# Antibody substitutions at the PPT2 interface

The target is human lysosomal thioesterase PPT2: SYKPVIVVHGLFDSSYSFRHLLEYINETHPGTVVTVLDLFDGRESLRPLWEQVQGFREAVVPIMAKAPQGVHLICYSQGGLVCRALLSVMDDHNVDSFISLSSPQMGQYGDTDYLKWLFPTSMRSNLYRICYSPWGQEFSICNYWHDPHHDDLYLNASSFLALINGERDHPNATVWRKNFLRVGHLVLIGGPDDGVITPWQSSFFGFYDANETVLEMEEQLVYLRDSFGLKTLLARGAIVRCPMAGISHTAWHSNRTLYETCIEPWLS

The starting antibody Fv, numbered sequentially along each chain: VH: QVQLVQSGAEVKKPGSSVKVSCKASGGTFSSYAISWVRQAPGQGLEYLGYIIPEYGTANYNEKFKGRVTITADKSTSTAYMELSSLRSEDTAVYYCARGSKWFDSTPYYMDVWGQGTMVTVSS VL: DVVMTQSPLSLPVTLGQPASISCRSSQSLVHSDGNTYLYWFQQRPGQSPRRLIYKVSNRDSGVPDRFSGSGSGTDFTLKISRVEAEDVGVYYCMQGTYWPPTFGQGTKLEIK

Structure prediction before any mutation:
Amino acid sequence: SYKPVIVVHGLFDSSYSFRHLLEYINETHPGTVVTVLDLFDGRESLRPLWEQVQGFREAVVPIMAKAPQGVHLICYSQGGLVCRALLSVMDDHNVDSFISLSSPQMGQYGDTDYLKWLFPTSMRSNLYRICYSPWGQEFSICNYWHDPHHDDLYLNASSFLALINGERDHPNATVWRKNFLRVGHLVLIGGPDDGVITPWQSSFFGFYDANETVLEMEEQLVYLRDSFGLKTLLARGAIVRCPMAGISHTAWHSNRTLYETCIEPWLS
Amino acid sequence: QVQLVQSGAEVKKPGSSVKVSCKASGGTFSSYAISWVRQAPGQGLEYLGYIIPEYGTANYNEKFKGRVTITADKSTSTAYMELSSLRSEDTAVYYCARGSKWFDSTPYYMDVWGQGTMVTVSS
Amino acid sequence: DVVMTQSPLSLPVTLGQPASISCRSSQSLVHSDGNTYLYWFQQRPGQSPRRLIYKVSNRDSGVPDRFSGSGSGTDFTLKISRVEAEDVGVYYCMQGTYWPPTFGQGTKLEIK
């Protein structure tokens, strides 16, 4: 039988968005127990990411306990950050495949329609004034806002991303790294036609330098210092990169070719 | 200096399939998108799809209704395009082209083109 | 799919005179990263296409400086400042911002 699959949605999202993904899993892996977590739906997805991590942790514990052979995570967009933090804070997780579906793993630095809805007077070059304040850090989007032109403010103010990346000292950093490294595979999915994640390479742990030139994962300081385990995972052959062009942000969980190419092989 | 050399011309009957090869020399292959484009006689250019050989990830233009398959062999630096259920309107010159690295924003740059392969579909 | 419309489709030009080819897209070609992925290709008779211009206005290596690209949003232009005999062929614009990449119909440049 197949390992259970847990699905974690993104910003302004709900469990309904995954109906096509559920269909694909049922066709290729019949009998698989799939749970799409129905927490922090819609506007609740704006709550601080640490609050969301706590809630999702409580929901996954009984699912993992019933599956001692392991589970898989499929985590979409903002949900991929929730899942990565979850894997760091849980010393008893049994996740085999962590499938990150177009998630802003190294942060976000882009004006999108729904970002404009949230911050209607802001442009990306000015959002640091809001996001790198205590008030701004109460919103999930600001928890992973990463302005490459104000790195000192990011490092000081980020209550979430700088911590889970090990970019700022934290007493639990060594334990979080140890916990994250228990994952069997890290499957990174994304592509240039996403349209929302900026830079789209954030889904592969790439990000802008100060000149807005995108550096690959292997060029990032967090990789080079192995701050939370990326270098160790790559050396084990545990990182799978599956880039696919032609897929918009809202289509990652409803594209059959993407599923068959990038997701299906990892749902043992 | 990268060069793309394609397989020779083919004559096929309706309903059969064709597989065109594209061999890269003089440069790196696996980390670049390899695109396929066709041109019917006297007509414009039509994009078929691409592959990133390092990851085996390919995507296809929906117009070809699942008839096109693009693959690659990293060990021989060769990409392949296979078109099945051939029709007379598939008569065209088929080009491969090397794009930019997969990590760049648009892998469809097509900065280096193969010489083209004429595929004729007739009964 | 993004529709790319070229004008004119046939362009007879006197040797040594300027030529201008227009390309219009059905939607803005500005990518979320701020770049505009609009390309120009030249196809001489009996040859493979050759890229001339990438990202609106950047000439490829070996392309003469008499070729220039301009435009923004949905409207783009390829100009040849002084047409030479070797410029005969078909010119295509292409957008690479949205999947799938799409080409204009082509503009056949001829010496009259």
């Amino acid at each position: 039988s197949y390992k259970p699959v847990i699905v974690v949605h993104g910003l302004f999202d709900s469990s309904y968005s995954f109906r096509h993904l559920l269909e694909y899993i049922n066709e290729t892996h019949p009998g698989t127990v799939v749970t799409v977590l129905d927490l922090f739906d819609g506007r609740e997805s704006l709550r601080p990411l640490w609050e969301q991590v706590q809630g999702f942790r409580e929901a996954v514990v009984p699912i993992m306990a019933k599956a001692p052979q392991g589970v898989h995570l499929i985590c979409y967009s903002q949900g991929g950050l929730v899942c990565r933090a979850l894997l760091s804070v849980m010393d008893d997780h049994n996740v085999d495949s962590f499938i990150s579906l177009s998630s802003p793993q190294m942060g976000q630095y882009g004006d999108t329609d729904y970002l404009k809805w949230l911050f209607p007077t802001s442009m990306r070059s000015n959002l640091y004034r809001i996001c790198y304040s205590p008030w701004g850090q109460e919103f999930s989007i600001c928890n992973y806002w990463h302005d490459p032109h104000h790195d000192d403010l990011y490092l000081n103010a980020s209550s979430f991303l700088a911590l889970i990346n090990g970019e700022r000292d934290h007493p639990n950093a060594t334990v979080w790294r140890k916990n994250f490294l228990r994952v069997g595979h890290l499957v990174l999915i994304g592509g240039p036609d996403d349209g929302v994640i900026t830079p789209w390479q954030s889904s592969f742990f790439g990000f802008y330098d100060a000149n807005e030139t995108v550096l690959e994962m292997e060029e990032q300081l967090v990789y080079l210092r192995d701050s939370f385990g990326l270098k160790t995972l790559l050396a084990r052959g545990a990182i799978v990169r599956c880039p696919m062009a032609g897929i918009s942000h809202t289509a990652w969980h409803s594209n059959r070719t993407l599923y068959e190419t990038c997701i299906e092989p990892w749902l043992s | 200096q990268v060069q793309l050399v394609q397989s020779g011309a083919e004559v096929k009957k309706p309903g059969s399939s064709v597989k065109v090869s594209c061999k890269a020399s003089g440069g790196t292959f696996s980390s670049y998108a390899i695109s396929w484009v066709r041109q019917a006689p006297g007509q414009g250019l039509e994009y078929l799809g691409y592959i990133i050989p390092e990851y085996g990830t390919a995507n296809y233009n929906e117009k070809f209704k699942g008839r096109v398959t693009i693959t690659a062999d990293k060990s021989t630096s060769t990409a392949y395009m296979e078109l099945s259920s051939l029709r007379s309107e598939d008569t065209a010159v088929y080009y491969c082209a090397r794009g930019s690295k997969w990590f760049d924003s648009t892998p469809y740059y097509m900065d280096v083109w193969g010489q083209g392969t004429m595929v004729t579909v007739s009964s | 799919d993004v529709v790319m419309t070229q004008s004119p489709l046939s362009l007879p030009v006197t040797l040594g005179q300027p030529a201008s080819i227009s390309c219009r897209s059905s939607q803005s070609l500005v990518h979320s990263d701020g770049n505009t992925y609009l390309y120009w290709f030249q196809q001489r008779p009996g040859q493979s296409p050759r890229r001339l211009i990438y990202k609106v206005s950047n000439r490829d290596s070996g392309v003469p400086d008499r070729f220039s690209g301009s435009g923004s949003g949905t409207d783009f232009t390829l100009k040849i400042s002084r047409v030479e005999a070797e410029d005969v062929g078909v010119y295509y614009c292409m957008q690479g911002t949205y999947w799938p990449p799409t080409f204009g119909q082509g503009t056949k440049l001829e010496i009259k």

Every structure and outcome here is a computed prediction, and nothing has been measured.

## The heavy-chain loops CDR-H1 and CDR-H3

Problem: Does heavy Ser31→Asn + heavy Tyr108→Phe leave predicted binding better or worse than the starting baseline?

Solution: Far worse, so the baseline stays. Heavy Ser31 in CDR-H1 has no stable contact, whereas heavy Tyr108 in CDR-H3 hydrogen-bonds to target Asp193 and rests against target Ala245. Phenylalanine lacks the hydroxyl for that bond, a plausible cause, but the substitutions come together and the mutant cannot be placed reliably.

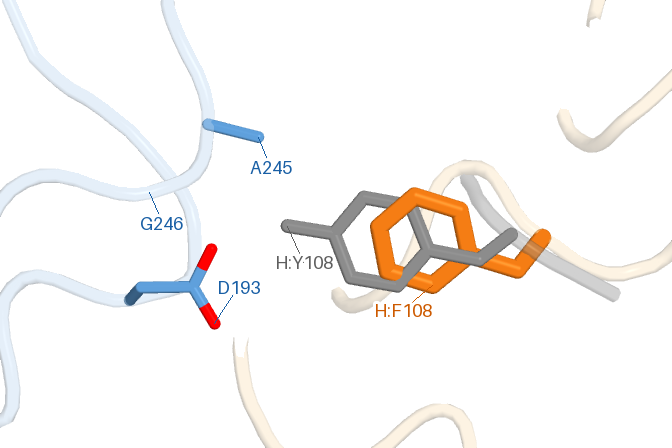
Heavy Tyr108→Phe, with the old side chain gray, the new one orange, and target Asp193, Ala245 and Gly246 blue. In every panel, a dashed line is a polar contact in that particular model; the text counts only contacts that most of the models share.

Problem: In which direction, if any, does heavy Asp104→Gly + heavy Ser105→Phe move predicted binding?

Solution: There is no clear change, and neither substitution is kept. Both original CDR-H3 residues only graze target Trp200 and Gln201. The glycine backbone hydrogen-bonds to target Gln201, while the phenylalanine merely skims the surface. Heavy Lys101 gains a salt bridge to target Glu216, and heavy Phe103 trades target Leu215 for Phe204, all without net benefit.

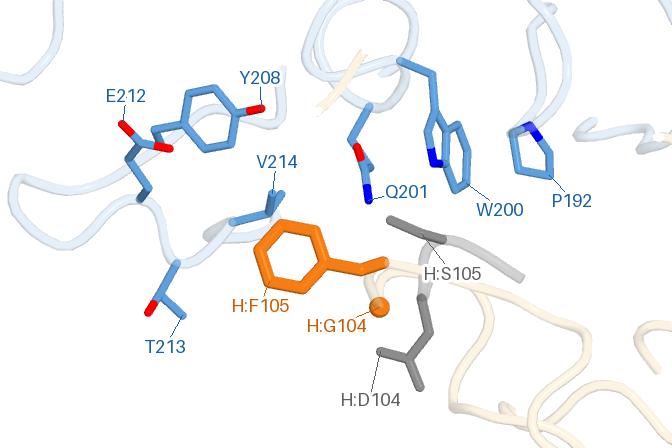
Heavy Asp104→Gly + heavy Ser105→Phe beside target Trp200, Gln201, Tyr208 and Val214.

Problem: Is the heavy Ser30→Arg + heavy Ser31→Asn mutant worth pursuing?

Solution: Yes, it is predicted to bind better and becomes the baseline. Neither CDR-H1 position holds a contact with PPT2 before or after. Light Trp99 newly leans on target Asp193, but the contacts do not explain how the substitutions help.

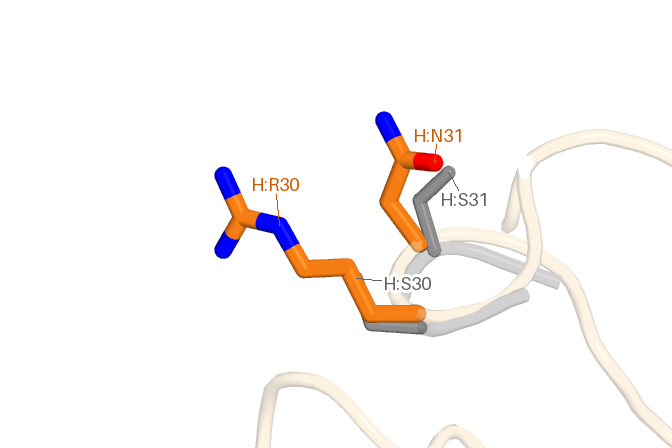
Heavy Ser30→Arg + heavy Ser31→Asn, with no target residue near enough to draw.

Problem: Is heavy Arg30→Ser + heavy Phe103→Leu expected to bind better or worse than the baseline?

Solution: Far worse, and it is dropped. Heavy position 30 stays out of contact. Heavy Phe103 in CDR-H3 lies across target Gln201, Val214, Leu215 and Glu216. Leucine keeps the backbone hydrogen bond to target Gln201 but packs against target Trp200 instead. The broad aromatic ring probably covers this patch better, although the reversion may also contribute.

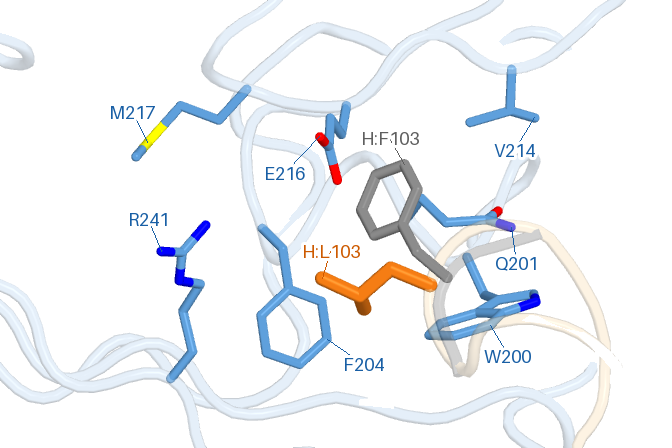
Heavy Phe103→Leu among target Trp200, Gln201, Phe204, Val214 and Glu216.

## CDR-H3 and its neighbouring loops

Problem: Which way does predicted binding move with heavy Arg30→Ser + heavy Lys101→Arg + light Tyr98→Arg?

Solution: Upward, and all three substitutions enter the baseline. In CDR-H3, heavy Lys101 has no lasting partner, while arginine forms a salt bridge with target Glu216. Its longer reach and broad charged group may suit that carboxylate, though its effect is not isolated. Heavy position 30 remains free, and light position 98 in CDR-L3 only brushes target Asp193 with either side chain.

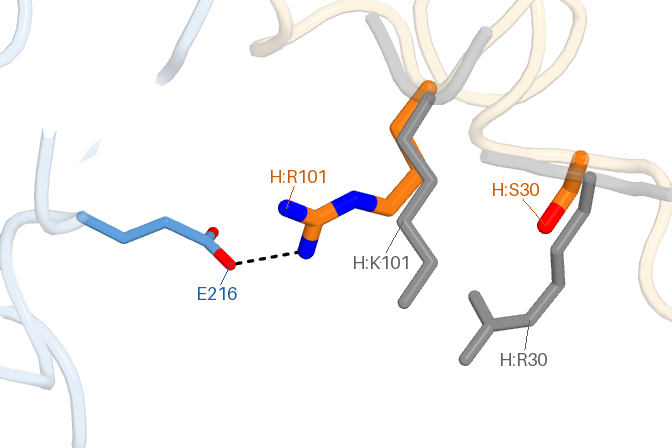
Heavy Arg30→Ser + heavy Lys101→Arg, shown with target Glu216.

Problem: Is heavy Arg101→Lys + light Arg98→Tyr + light Pro101→Leu worth taking further?

Solution: No, its modelled binding is far worse. Heavy position 101 loses the salt bridge to target Glu216, and light position 98 loses its faint contact with target Asp193. Light position 101 has no stable contact as proline or leucine, but removing a rigid proline might reshape CDR-L3 and compound the reversions.

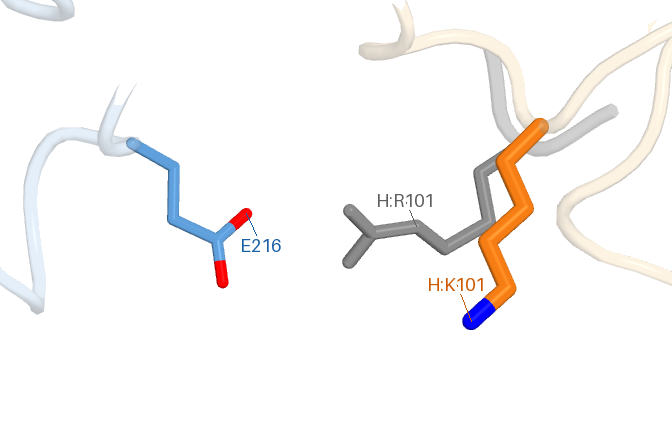
Heavy Arg101→Lys beside target Glu216.

Problem: Does heavy Asn59→His + heavy Arg101→Lys + light Arg98→Tyr strengthen or weaken predicted binding?

Solution: It weakens it, so the baseline stands. In CDR-H2, histidine preserves the asparagine's hydrogen bond to the target Ala245 backbone and adds packing against target Met244 and Gly246. Light His31 also gains a hydrogen bond to target Asp193. However, the bridge to target Glu216 and the faint contact of light Arg98 disappear, while heavy Thr57, Pro107 and Tyr108 lose packing. These losses may outweigh the gains, but histidine cannot be judged alone.

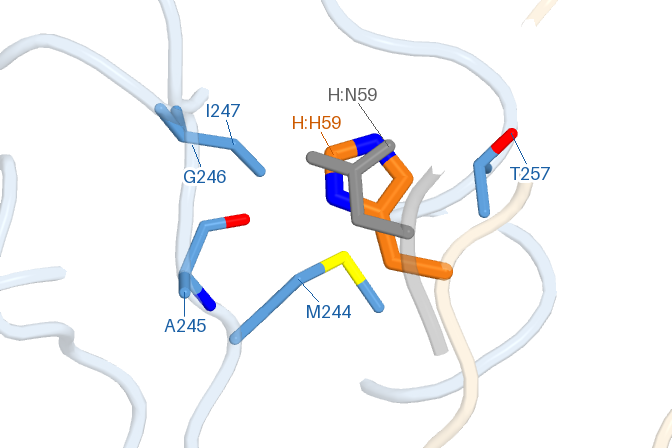
Heavy Asn59→His near target Met244, Ala245, Gly246, Ile247 and Thr257.

Problem: For heavy Ser100→Arg + heavy Arg101→Ser + light Arg98→Tyr, what is the direction of any change?

Solution: Steeply downward in predicted binding, and the mutant is set aside. The CDR-H3 arginine moves from a position that reaches target Glu216 to one where serine has no regular partner, and light Arg98 is removed from beside target Asp193. The new arrangement is too uncertain to assign contacts, but the result suggests that a positive charge one position away is no substitute.

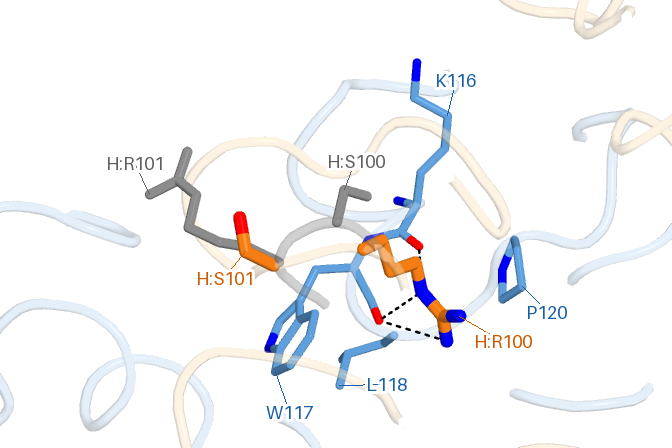
Heavy Ser100→Arg + heavy Arg101→Ser, with the old binder laid onto the new pose near target Lys116, Trp117, Leu118 and Pro120.

Problem: Does heavy Arg101→Lys + heavy Asp104→Gly merit pursuing?

Solution: No, it is expected to bind far worse. It replaces the arginine paired with target Glu216 and the aspartate grazing target Trp200 and Gln201, and no dependable binding geometry emerges. Glycine may loosen a loop that has also lost an anchor. Yet the same lysine and glycine are tolerated in the earlier mutant carrying heavy Phe105, so context seems to matter.

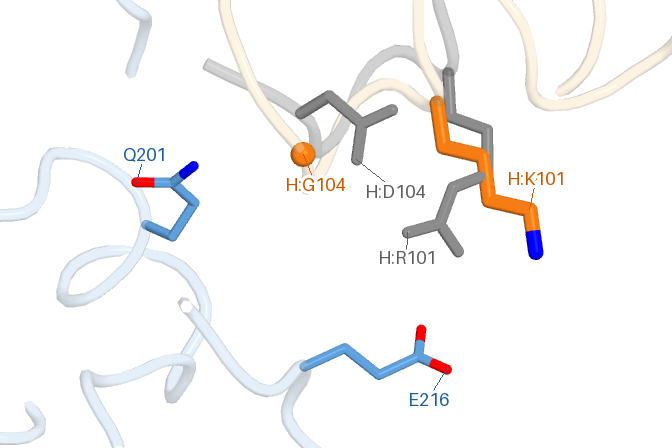
Heavy Arg101→Lys + heavy Asp104→Gly beside target Gln201 and Glu216.

## CDR-H2 and CDR-L1

Problem: Does heavy Tyr50→Met leave modelled binding better or worse than the baseline?

Solution: Slightly better, and it is carried forward. The CDR-H2 tyrosine presses on target Ala245 and hydrogen-bonds to its backbone, whereas methionine hardly reaches it. Heavy Asn59 now packs against that alanine, and heavy Thr57 shifts its packing from target Pro243 to Met244. A slimmer, flexible side chain may let these neighbours settle.

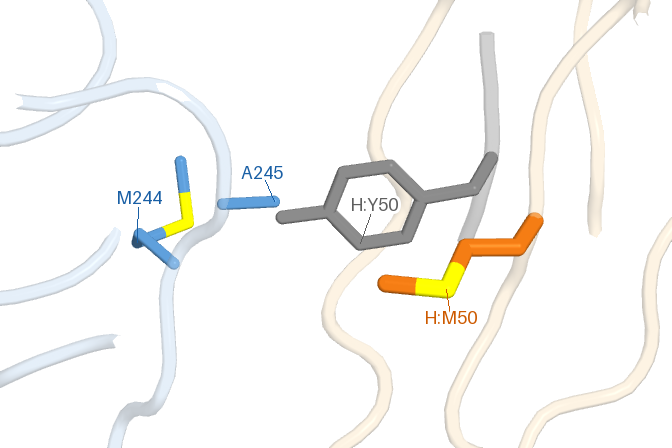
Heavy Tyr50→Met next to target Met244 and Ala245.

Problem: In which direction does heavy Met50→Tyr + light His31→Arg shift computed binding?

Solution: Downward, leaving the baseline unchanged. In CDR-L1, arginine retains histidine's hydrogen bond to the target Pro192 backbone and adds a salt bridge to target Asp193. Light Ser32 gains hydrogen bonds to target Asp111 and Thr198. Tyrosine recovers its contacts with target Ala245, but heavy Thr57 and Asn59 lose their recent packing, and heavy Phe103 leaves target Gly206. The extra polar contacts apparently do not compensate.

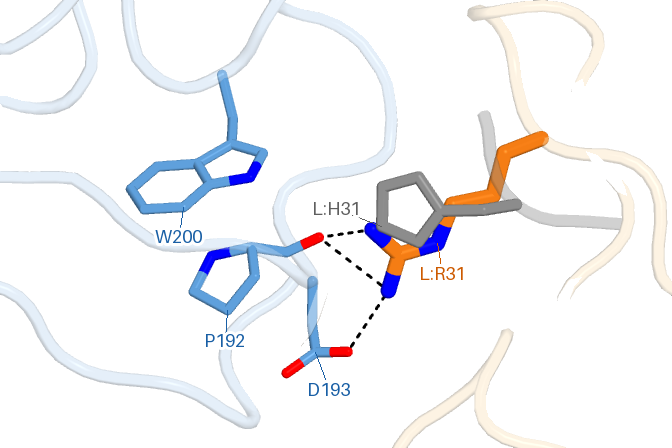
Light His31→Arg beside target Pro192, Asp193 and Trp200.

Problem: Is the light Ser32→Tyr mutant worth pursuing?

Solution: Probably not: predicted binding is likely worse, and the baseline stays. This CDR-L1 serine rests on target Gly195. Tyrosine extends the packing to target Asp111, Thr112 and Val196 and makes a backbone-to-backbone hydrogen bond with that aspartate. Meanwhile, CDR-H2 contacts rearrange, heavy Phe103 leaves target Gly206, and heavy Pro107 leaves target Pro192. The ring may gain local contact at the expense of overall fit.

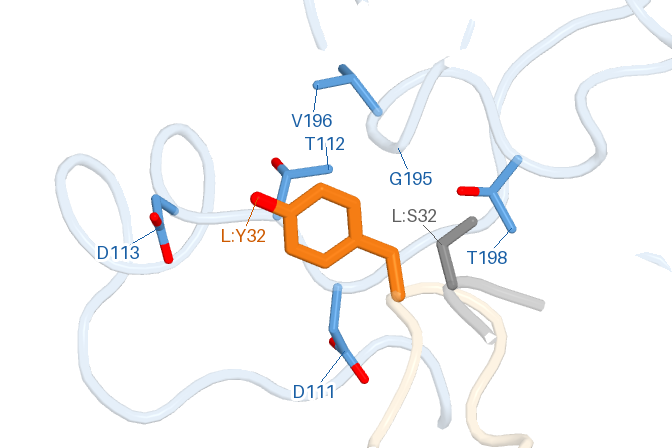
Light Ser32→Tyr among target Asp111, Thr112, Gly195 and Val196.

Problem: Is light His31→Arg alone predicted to bind better or worse than the baseline?

Solution: Better, and it becomes the baseline. Arginine again keeps the hydrogen bond to the target Pro192 backbone and pairs with target Asp193, an acid that probably favors it over a shorter, mostly neutral histidine. Light Ser32 gains a backbone bond to target Asp111, and heavy Met50 and Thr57 gain packing, though heavy Phe103, Pro107 and Tyr108 lose some. The earlier light Arg31 mutant differs only by heavy Tyr50, so methionine is favored there in this setting.

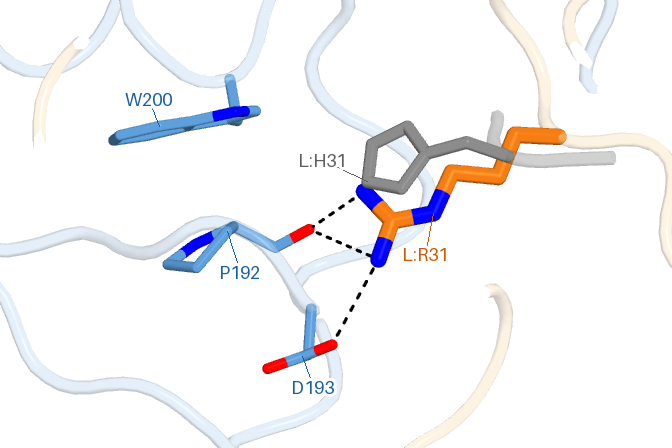
Light His31→Arg with target Pro192, Asp193 and Trp200.

Problem: Which way does expected binding go with heavy Ile52→Trp + light Asp33→Tyr?

Solution: Downward, and neither is kept. In CDR-H2, isoleucine sits on target Pro243, while tryptophan also reaches target Pro192, Met244 and Ala245. In CDR-L1, tyrosine exchanges the aspartate's backbone bond to target Arg124 for packing against target Gly110, Arg124 and Thr198 and a bond to the target Asp111 backbone. The added bulk may displace neighbours: target Asp193 loses its salt bridge with light Arg31 and its packing with heavy Tyr108, and light Ser32 loses its backbone bond.

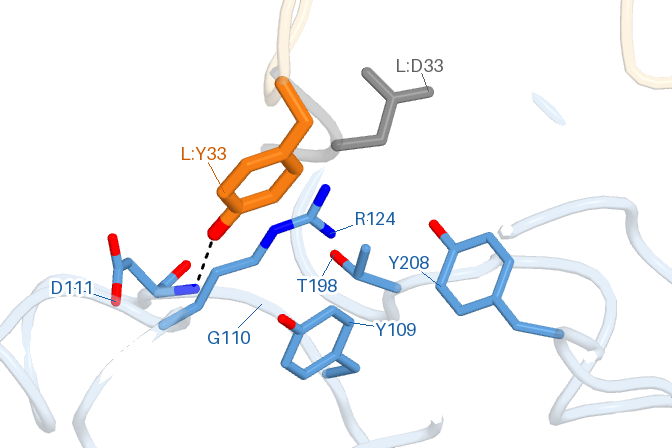
Light Asp33→Tyr near target Gly110, Asp111, Arg124 and Thr198.

Problem: With light Arg31 in place, is light Ser32→Tyr worth pursuing?

Solution: No, it is predicted to bind far worse. Serine here nestles against target Gly110 and Thr198, hydrogen-bonding to the threonine and to the target Asp111 backbone. Tyrosine gives these up to pack against target Thr112 and Val196 and bond to target Asp113. Heavy Lys65 gains a bond to target Thr257, but heavy Thr57 and Trp102 lose some packing. Both tyrosine mutants suggest that this site suits a small side chain.

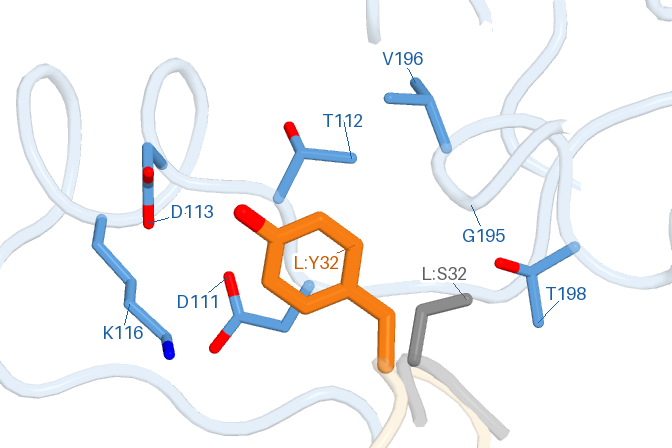
Light Ser32→Tyr among target Asp111, Thr112, Asp113, Val196 and Thr198.

## The whole interface

The best design overall carries heavy Ser31→Asn + heavy Tyr50→Met + heavy Lys101→Arg + light His31→Arg + light Tyr98→Arg. It is predicted to bind far better than the start, with a confidently modelled interface.

Its sequence: VH: QVQLVQSGAEVKKPGSSVKVSCKASGGTFSNYAISWVRQAPGQGLEYLGMIIPEYGTANYNEKFKGRVTITADKSTSTAYMELSSLRSEDTAVYYCARGSRWFDSTPYYMDVWGQGTMVTVSS VL: DVVMTQSPLSLPVTLGQPASISCRSSQSLVRSDGNTYLYWFQQRPGQSPRRLIYKVSNRDSGVPDRFSGSGSGTDFTLKISRVEAEDVGVYYCMQGTRWPPTFGQGTKLEIK

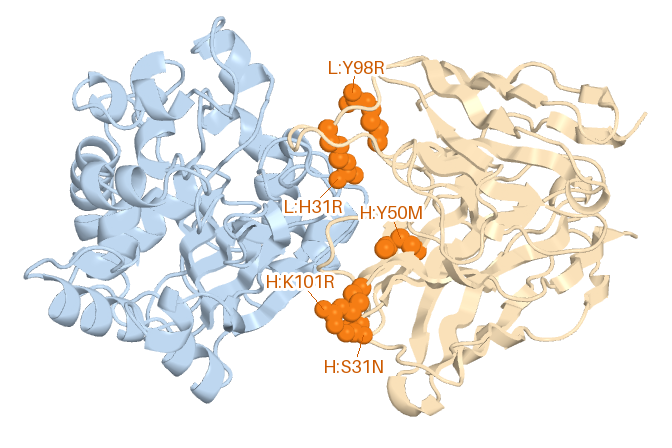
The final complex, with the target pale blue, the binder pale orange, and side chains that differ from the start as orange spheres.

The predictions favor arginine facing PPT2's acidic residues. The clearest case is light Arg31 opposite target Asp193, which heavy Tyr108 and light Trp99 also engage. Heavy Arg101 is less certain: every mutant removing it fares worse, but always with other substitutions, and its bridge to target Glu216 is not among the final design's contacts.

In CDR-H3, they favor keeping the aromatics: heavy Trp102 against target Trp200, Phe204, Arg241 and Pro243, heavy Phe103 across target Gln201 and Val214 to Glu216, and heavy Tyr108 with its hydroxyl. Along target Arg241 to Ala245, flexible heavy Met50 packs alongside heavy Ile52 and Tyr55, while the small polar heavy Thr57 and Asn59 bond to the target backbone. Light position 32 is best left as serine beside target Thr198.

The predictions disfavor tyrosine at light position 32, combined bulk at heavy 52 and light 33, and mutants that shrink heavy Phe103 or relocate heavy Arg101. New local contacts are no guarantee of better predicted binding, particularly when established ones give way.